Scientist: The target is a DUF86 domain-containing protein from Pseudomonadota. The site is a mostly helical surface with an adjoining loop, and the binder is an antibody Fv.

Target: MERDPRSFLWDARTSADAILRYTAGKTEAAYLADDMLRAAVERHFEIIGEALNRLAKTAPDIAARIPELARAVAFRNLLIHGYATVDDPTVWRTTQEDVPGLRAIVAALLAELGDMPGPQTA

Starting design: VH: EVQLVQSGAEVKKPGESLKISCKGSGYNFAVFDIAWVRQMPGKGLEWMGMILPAFSLIRYSPSFQGQVTISADKSITTAYLQWSSLKASDTAMYYCARWDEFAGREKWYWGQGTLVTVSS VL: DIVMTQTPLSSPVTLGQPASISCRSSQSLLNSRGNNLLSWLQQRPGQPPRLLIYKASNRASGVPDRFSGSGAGTDFTLKISRVEAEDVGVYYCMQTLQVPRTFGGGTKVEIK

The two are predicted to dock like this:
């Protein structure tokens, strides 16, 4: 059974928030030195990409409103397919430069869709 | 709806160049990696390499590094496999393939294959 | 490179009887998420390969339940519980843990 498209936006925002929270107050050097932090951040990038990929397949009109979607999905595929070209500094830079913008767009879409009628209760 | 359609069979002589194609449709071409797989006559499958177009990321199996060129043109959703100088040992069936992971389930898509025959 | 060793090379089977194919990898295929990144492919005569099993034991969409995968780490098995005429072809294991992706040498299943 297909999930509500809003749940994919929720999953993406929740993981973006986790990345921002985990990296708050950290330096790149601290990130590079902490393998648990790196693993957690990478997992959340994979969750974001999966959620946005599912959004694109189930609600393409909503997905079209996320300019960063294609890049986020491609980043997930890069991580899960085991290509040894994604280095840890690149993941760190993505957390700082790309995640805040993606989170902002996803949050705005959730706020907009929250004004729509909910699932039928009858 | 997802389709990978490959260019037609080729008969070539040693030393000639060749570029074969794999056109993807029904999905966002740039965000999924496409792999090339060789199958020599009567033999098994060999992974040759891949391209992920969104990052211009290309990786080769060591056996094929320097032997072929993998490329893509995002504007026409097409991946390519290319030889500058064919050898008789390049006679094989060549497949393009991509895989997708949706909700934890995998689905793989294969082109129909391009038969390349290299003989004098 | 991860070397994939597949046995037997040929498996002639009486119609309706089981078949079992073994695949061994030169290193563990277990990833950090607890998944064994081993796939099984089927190639019928004159056709491209198709995915049967992924992550060692999960059947791909449209694959009959007479196909099952098992194993972990370095040792994996594909079983066909009752071979049908349509099951004739060559079966490959493939690891997707790292690049380059590598295949087993193939097992030809045929009706005797």
């Amino acid at each position: 059974m297909e999930r509500d498209p809003r749940s994919f936006l929720w999953d993406a925002r929740t993981s973006a928030d986790a990345i921002l929270r985990y990296t708050a107050g950290k330096t790149e050097a601290a990130y590079l030195a902490d393998d648990m932090l790196r693993a957690a951040v990478e997992r959340h990038f994979e969750i974001i990409g999966e959620a946005l990929n599912r959004l694109a397949k189930t609600a393409p009109d909503i997905a079209a409103r996320i300019p960063e979607l294609a890049r986020a999905v491609a980043f997930r595929n890069l991580l899960i397919h085991g290509y040894a070209t994604v280095d840890d500094p690149t993941v760190w830079r993505t957390t700082q430069e790309d995640v805040p913008g993606l989170r902002a767009i996803v949050a705005a879409l959730l706020a907009e869709l929250g004004d729509m009628p909910g699932p039928q209760t009858a | 709806e997802v389709q990978l359609v490959q260019s037609g069979a080729e008969v070539k002589k040693p030393g000639e160049s060749l570029k074969i194609s794999c056109k993807g449709s029904g999905y966002n071409f740039a965000v999924f990696d496409i792999a090339w797989v060789r199958q020599m006559p009567g033999k098994g499958l060999e992974w040759m390499g891949m391209i992920l177009p969104a990052f211009s990321l290309i990786r080769y199996s060591p056996s094929f590094q320097g032997q072929v060129t993998i490329s893509a043109d995002k504007s026409i959703t097409t991946a390519y496999l290319q030889w500058s100088s064919l050898k008789a040992s390049d006679t094989a069936m060549y497949y393009c393939a991509r895989w997708d992971e949706f909700a934890g389930r995998e689905k793989w898509y294969w082109g129909q294959g391009t038969l390349v025959t290299v003989s004098s | 490179d991860i070397v994939m060793t597949q046995t037997p090379l040929s498996s002639p089977v009486t119609l309706g009887q089981p078949a079992s194919i073994s695949c061994r990898s030169s290193q563990s295929l277990l990833n950090s998420r607890g998944n064994n990144l081993l796939s099984w492919l089927q190639q019928r005569p004159g056709q491209p390969p198709r995915l049967l099993i992924y992550k060692a034991s999960n059947r791909a969409s449209g694959v009959p339940d007479r196909f099952s995968g098992s194993g972990a780490g370095t040792d994996f098995t594909l079983k066909i519980s009752r071979v049908e005429a349509e099951d004739v072809g060559v079966y490959y294991c493939m690891q997707t843990l790292q690049v380059p992706r590598t295949f087993g040498g193939g097992t030809k299943v045929e009706i005797k």

Colleague: The structures and the effect of every change come from computed predictions, not measurements. H: and L: mark the binder's heavy and light chains, each numbered sequentially; target residues have no prefix.

Scientist: The first trial combines H:Val31→Ile, L:Val99→Tyr and L:Arg101→Leu. H:Val31 rests against Ala70, Val73 and Ala74, L:Val99 touches Tyr83, and L:Arg101 hydrogen-bonds to His81's backbone. Does predicted binding strengthen or weaken?

Colleague: It is predicted to weaken. H:Ile31 keeps valine's contacts, L:Tyr99 shifts to His81 and Gly82, and L:Leu101 makes no lasting contact. Disturbed packing around Tyr83 may contribute.

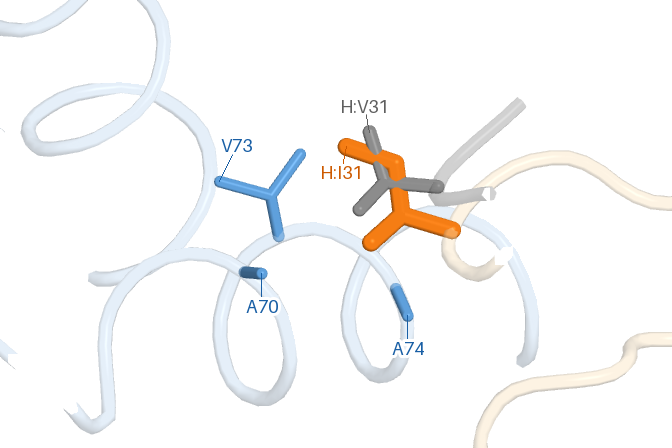
H:Val31→Ile beside Ala70, Val73 and Ala74, with the old side chain gray, the new orange and target residues blue. The close-ups each come from a single predicted structure, whose polar contacts are dashed; the discussion ignores those that don't recur across predictions.

Scientist: H:Leu52 touches Leu78, and H:Phe102 lies against Arg54 and Lys57. How does H:Leu52→Lys with H:Phe102→Pro and L:Arg101→Ser stack up against the running best?

Colleague: Far behind in the predictions, with no reliable pose. A charge beside hydrophobic Leu78, or proline constraining CDR-H3, could be responsible.

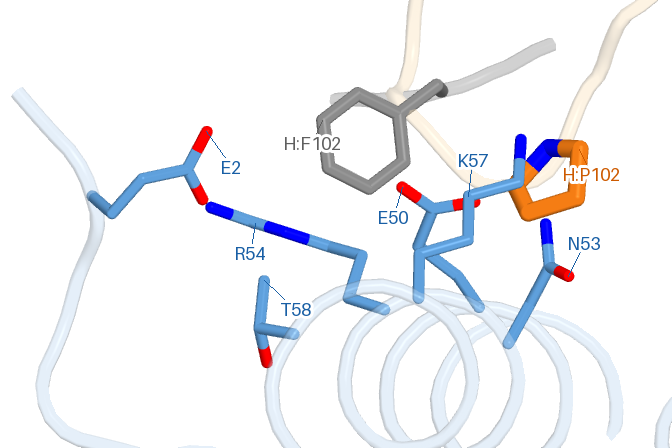
H:Phe102→Pro overlaid on the earlier pose, near Glu50, Arg54 and Lys57.

Scientist: Does L:Val99→His, beside Tyr83, make a tighter or looser binder?

Colleague: Neither, as modelled. Histidine also leans on Tyr83, apparently serving as well as valine. The start remains the running best.

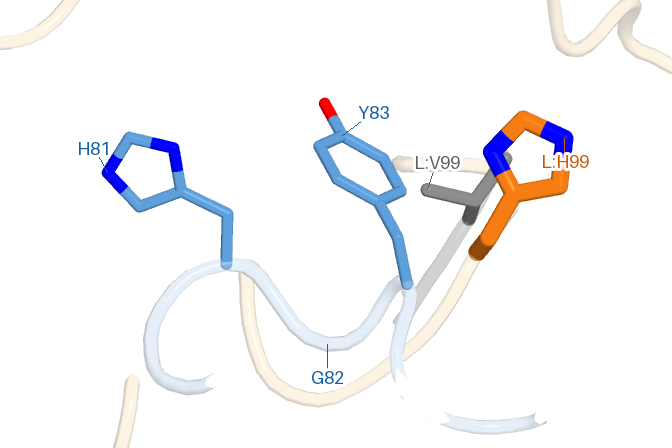
L:Val99→His beside His81, Gly82 and Tyr83.

Scientist: What would you expect from H:Phe32→Tyr, H:Phe55→Leu and H:Phe102→Glu? The first ring touches Asn77, the second Arg71, Ala74 and Phe75, and the third Arg54 and Lys57.

Colleague: Stronger predicted binding, so all three carry forward. H:Tyr32 keeps Asn77, H:Leu55 additionally reaches Leu78, and H:Glu102 takes over H:Asp100's salt bridge to Lys57. Better hydrophobic fit may help, but no change is isolated.

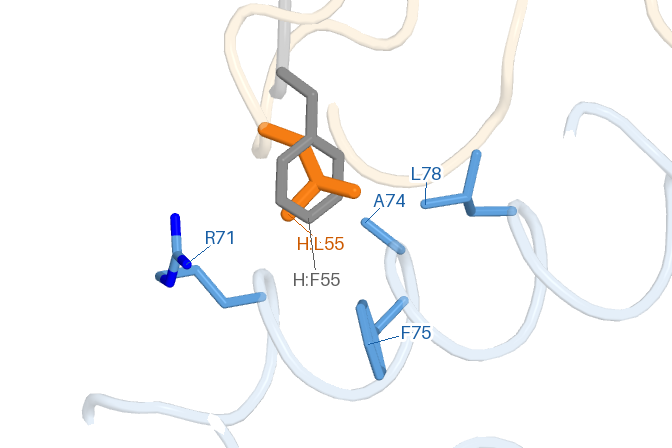
H:Phe55→Leu among Arg71, Ala74, Phe75 and Leu78.

Scientist: H:Tyr32 touches Asn77, and H:Asp33 hydrogen-bonds to His81 and Tyr83. Should H:Tyr32→Gln with H:Asp33→Met strengthen or weaken binding?

Colleague: Neither; predicted binding stays about the same. Glutamine only grazes Asn77, while methionine settles against Leu78 and His81, perhaps offsetting the lost hydrogen bonds.

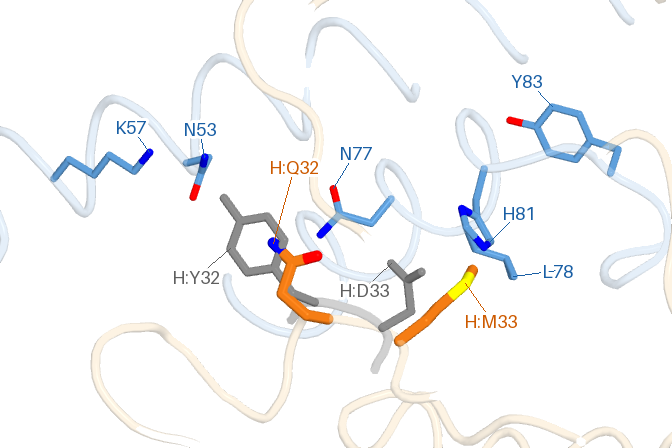
H:Asp33→Met and H:Tyr32→Gln near Asn77, Leu78, His81 and Tyr83.

Scientist: How does H:Asp100→Tyr with L:Gln98→His compare? The originals just brush His81 and Gly82, respectively.

Colleague: Roughly level in predicted binding. Tyrosine hydrogen-bonds to Lys57 and histidine finds no steady partner, so both positions seem secondary.

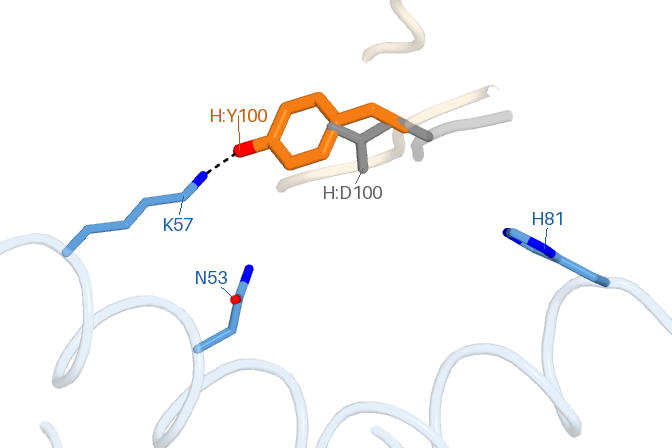
H:Asp100→Tyr near Asn53, Lys57 and His81.

Scientist: H:Tyr32→Glu alters an Asn77 contact, and L:Arg33→Asn replaces Glu46's salt-bridge partner. Together, tighter or looser?

Colleague: Computed affinity about matches the running best. Glutamate hydrogen-bonds to Asn77, while the Glu46 bridge disappears, suggesting it is dispensable or compensated.

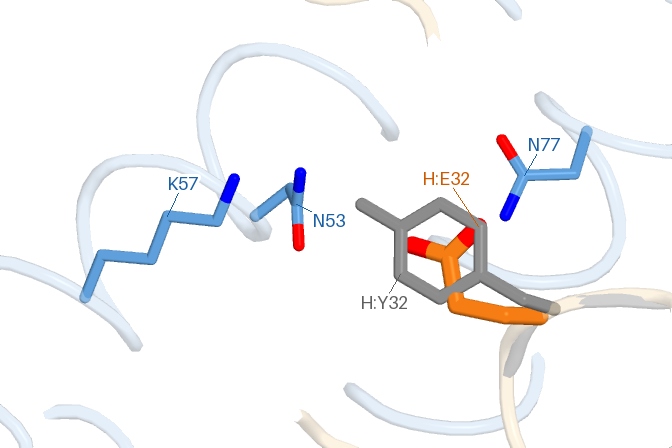
H:Tyr32→Glu near Asn53, Lys57 and Asn77.

Scientist: What should H:Asp33→Ala, H:Glu101→Asp and H:Glu102→Tyr do? H:Asp33 bonds to His81 and Tyr83, H:Glu101's backbone to Arg76, and H:Glu102 pairs with Lys57.

Colleague: Probably nothing to predicted binding. Alanine touches Tyr83, aspartate forms a salt bridge with Arg76, and tyrosine lies along Lys57. One bridge may substitute for another.

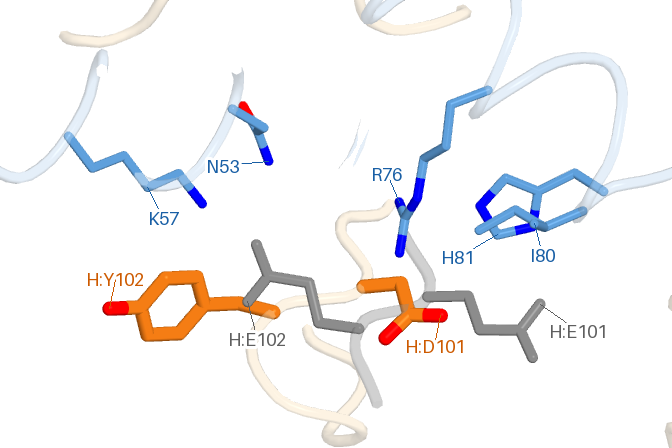
H:Glu101→Asp and H:Glu102→Tyr near Lys57, Arg76 and His81.

Scientist: H:Ala54 scarcely reaches Ala70, Arg71 and Ala74. Is H:Ala54→Glu predicted to strengthen or weaken binding?

Colleague: Predicted to strengthen it, and it joins the running best. This CDR-H2 position now sits against all three residues, so the longer side chain probably fills space along the helix.

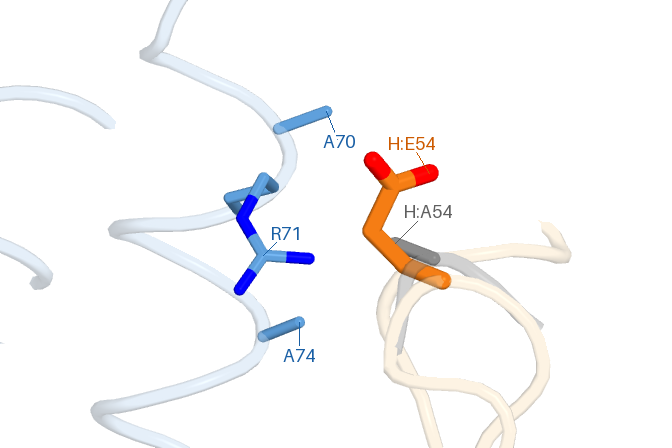
H:Ala54→Glu beside Ala70, Arg71 and Ala74.

Scientist: H:Met50 touches Tyr83, H:Leu52 meets Ala74 and Leu78, and H:Glu54 lines that helix. Where does combining H:Met50→Arg, H:Leu52→Phe and H:Glu54→Tyr land?

Colleague: Far behind on predicted binding, and the antibody cannot be placed with confidence. Two added rings and a long charged side chain may crowd the site.

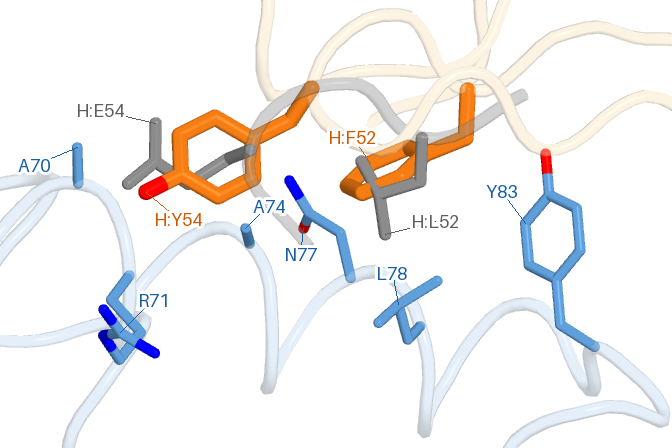
H:Leu52→Phe and H:Glu54→Tyr near Arg71, Ala74, Leu78 and Tyr83.

Scientist: Tighter or looser with H:Val31→Ser, H:Trp99→Thr and L:Arg101→Ser? Valine touches the helix around Val73, tryptophan covers His81, and arginine contacts His81 and Tyr83.

Colleague: Neither, by prediction. H:Ser31 hydrogen-bonds to Ala70's backbone and H:Thr99 to His81, while L:Ser101 loses steady contact. The new polar contacts may make up for arginine's.

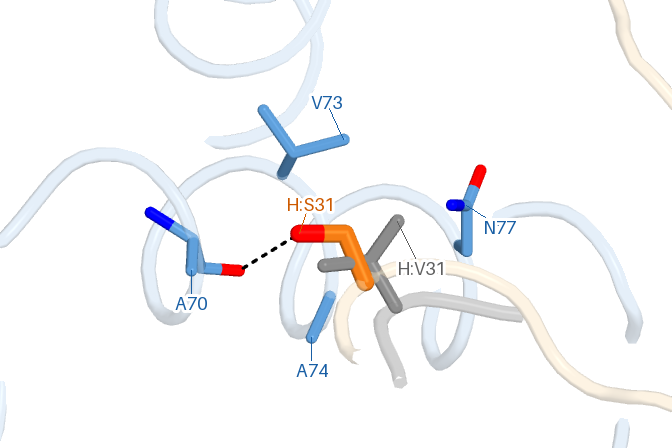
H:Val31→Ser beside Ala70, Val73, Ala74 and Asn77.

Scientist: What do you expect from H:Trp99→Ser alone, removing the ring against His81?

Colleague: Little change in predicted binding. Serine hydrogen-bonds to His81, suggesting a small polar group can stand in for the ring.

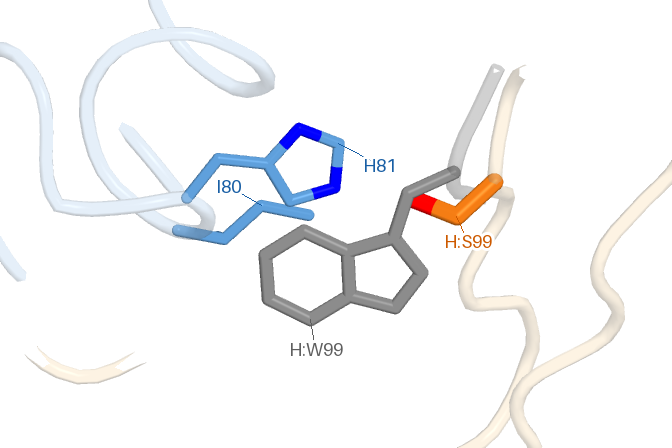
H:Trp99→Ser beside Ile80 and His81.

Scientist: Does H:Asp33→Ala with H:Trp99→Glu strengthen or weaken binding? Aspartate bonds to His81 and Tyr83, and tryptophan rests on His81.

Colleague: It is predicted to strengthen it greatly, and both carry forward. H:Glu99 now hydrogen-bonds to His81 and Tyr83, while H:Ala33 touches Tyr83. The carboxylate may be better placed on CDR-H3, with alanine making room and avoiding repulsion, though neither change is tested alone.

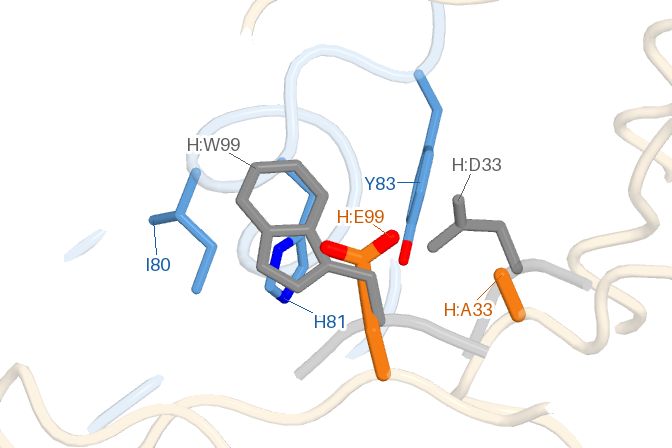
H:Trp99→Glu and H:Asp33→Ala near Ile80, His81 and Tyr83.

Scientist: How do H:Val31→Leu, H:Glu54→Asp and L:Arg101→Leu stack up together? The first two originals touch Ala70 and Ala74, and arginine holds His81's backbone.

Colleague: Far behind, as computed, with no trustworthy pose to explain why. The first trial also pairs a larger H:31 with L:Leu101, making both suspect, but the shorter H:54 could contribute.

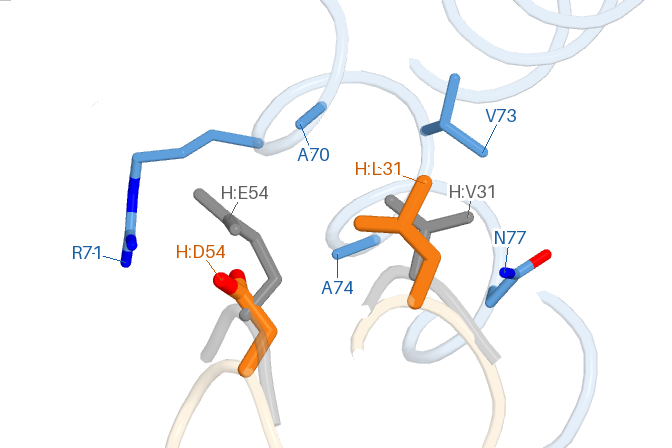
H:Val31→Leu and H:Glu54→Asp near Ala70, Arg71, Val73 and Ala74.

Scientist: Besides its packing, H:Glu54 now makes a backbone hydrogen bond to Arg71. Is H:Glu54→Lys tighter or looser?

Colleague: Neither; expected affinity is similar, so glutamate stays. Lysine loses that bond but still contacts Ala70, Arg71 and Ala74, suggesting reach matters more than charge.

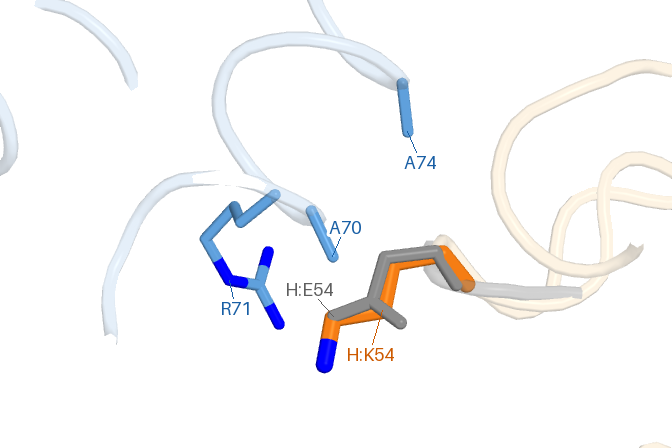
H:Glu54→Lys beside Ala70, Arg71 and Ala74.

Scientist: Which design is best overall?

Colleague: The one carrying H:Phe32→Tyr, H:Asp33→Ala, H:Ala54→Glu, H:Phe55→Leu, H:Trp99→Glu and H:Phe102→Glu. It is predicted to bind far better than the start, with a confidently modelled interface.

Its sequence: VH: EVQLVQSGAEVKKPGESLKISCKGSGYNFAVYAIAWVRQMPGKGLEWMGMILPELSLIRYSPSFQGQVTISADKSITTAYLQWSSLKASDTAMYYCAREDEEAGREKWYWGQGTLVTVSS VL: DIVMTQTPLSSPVTLGQPASISCRSSQSLLNSRGNNLLSWLQQRPGQPPRLLIYKASNRASGVPDRFSGSGAGTDFTLKISRVEAEDVGVYYCMQTLQVPRTFGGGTKVEIK

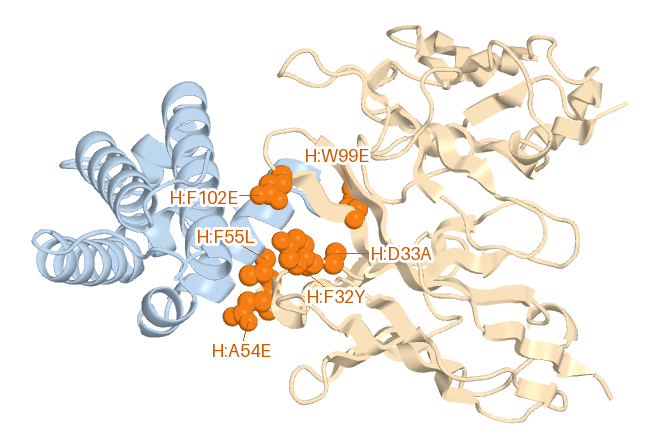
The final complex, with the target pale blue, the binder pale orange and side chains differing from the start as orange spheres.

Scientist: So what does this target want?

Colleague: The predictions favor glutamate at H:99 bonding to His81 and Tyr83, paired with a small H:33. Along the helix from Ala70 to Leu78, they favor a compact H:31, a long, flexible H:54 of either charge, and leucines at H:52 and H:55. H:Tyr32 at Asn77 and H:Glu102 at Lys57 fit, though alternatives appear tolerated.

They disfavor combinations that put positive charge or rings at H:50 and H:52, proline at H:102, or a larger H:31 alongside L:Leu101. Each of those warnings comes from changes made together, so individual blame remains uncertain.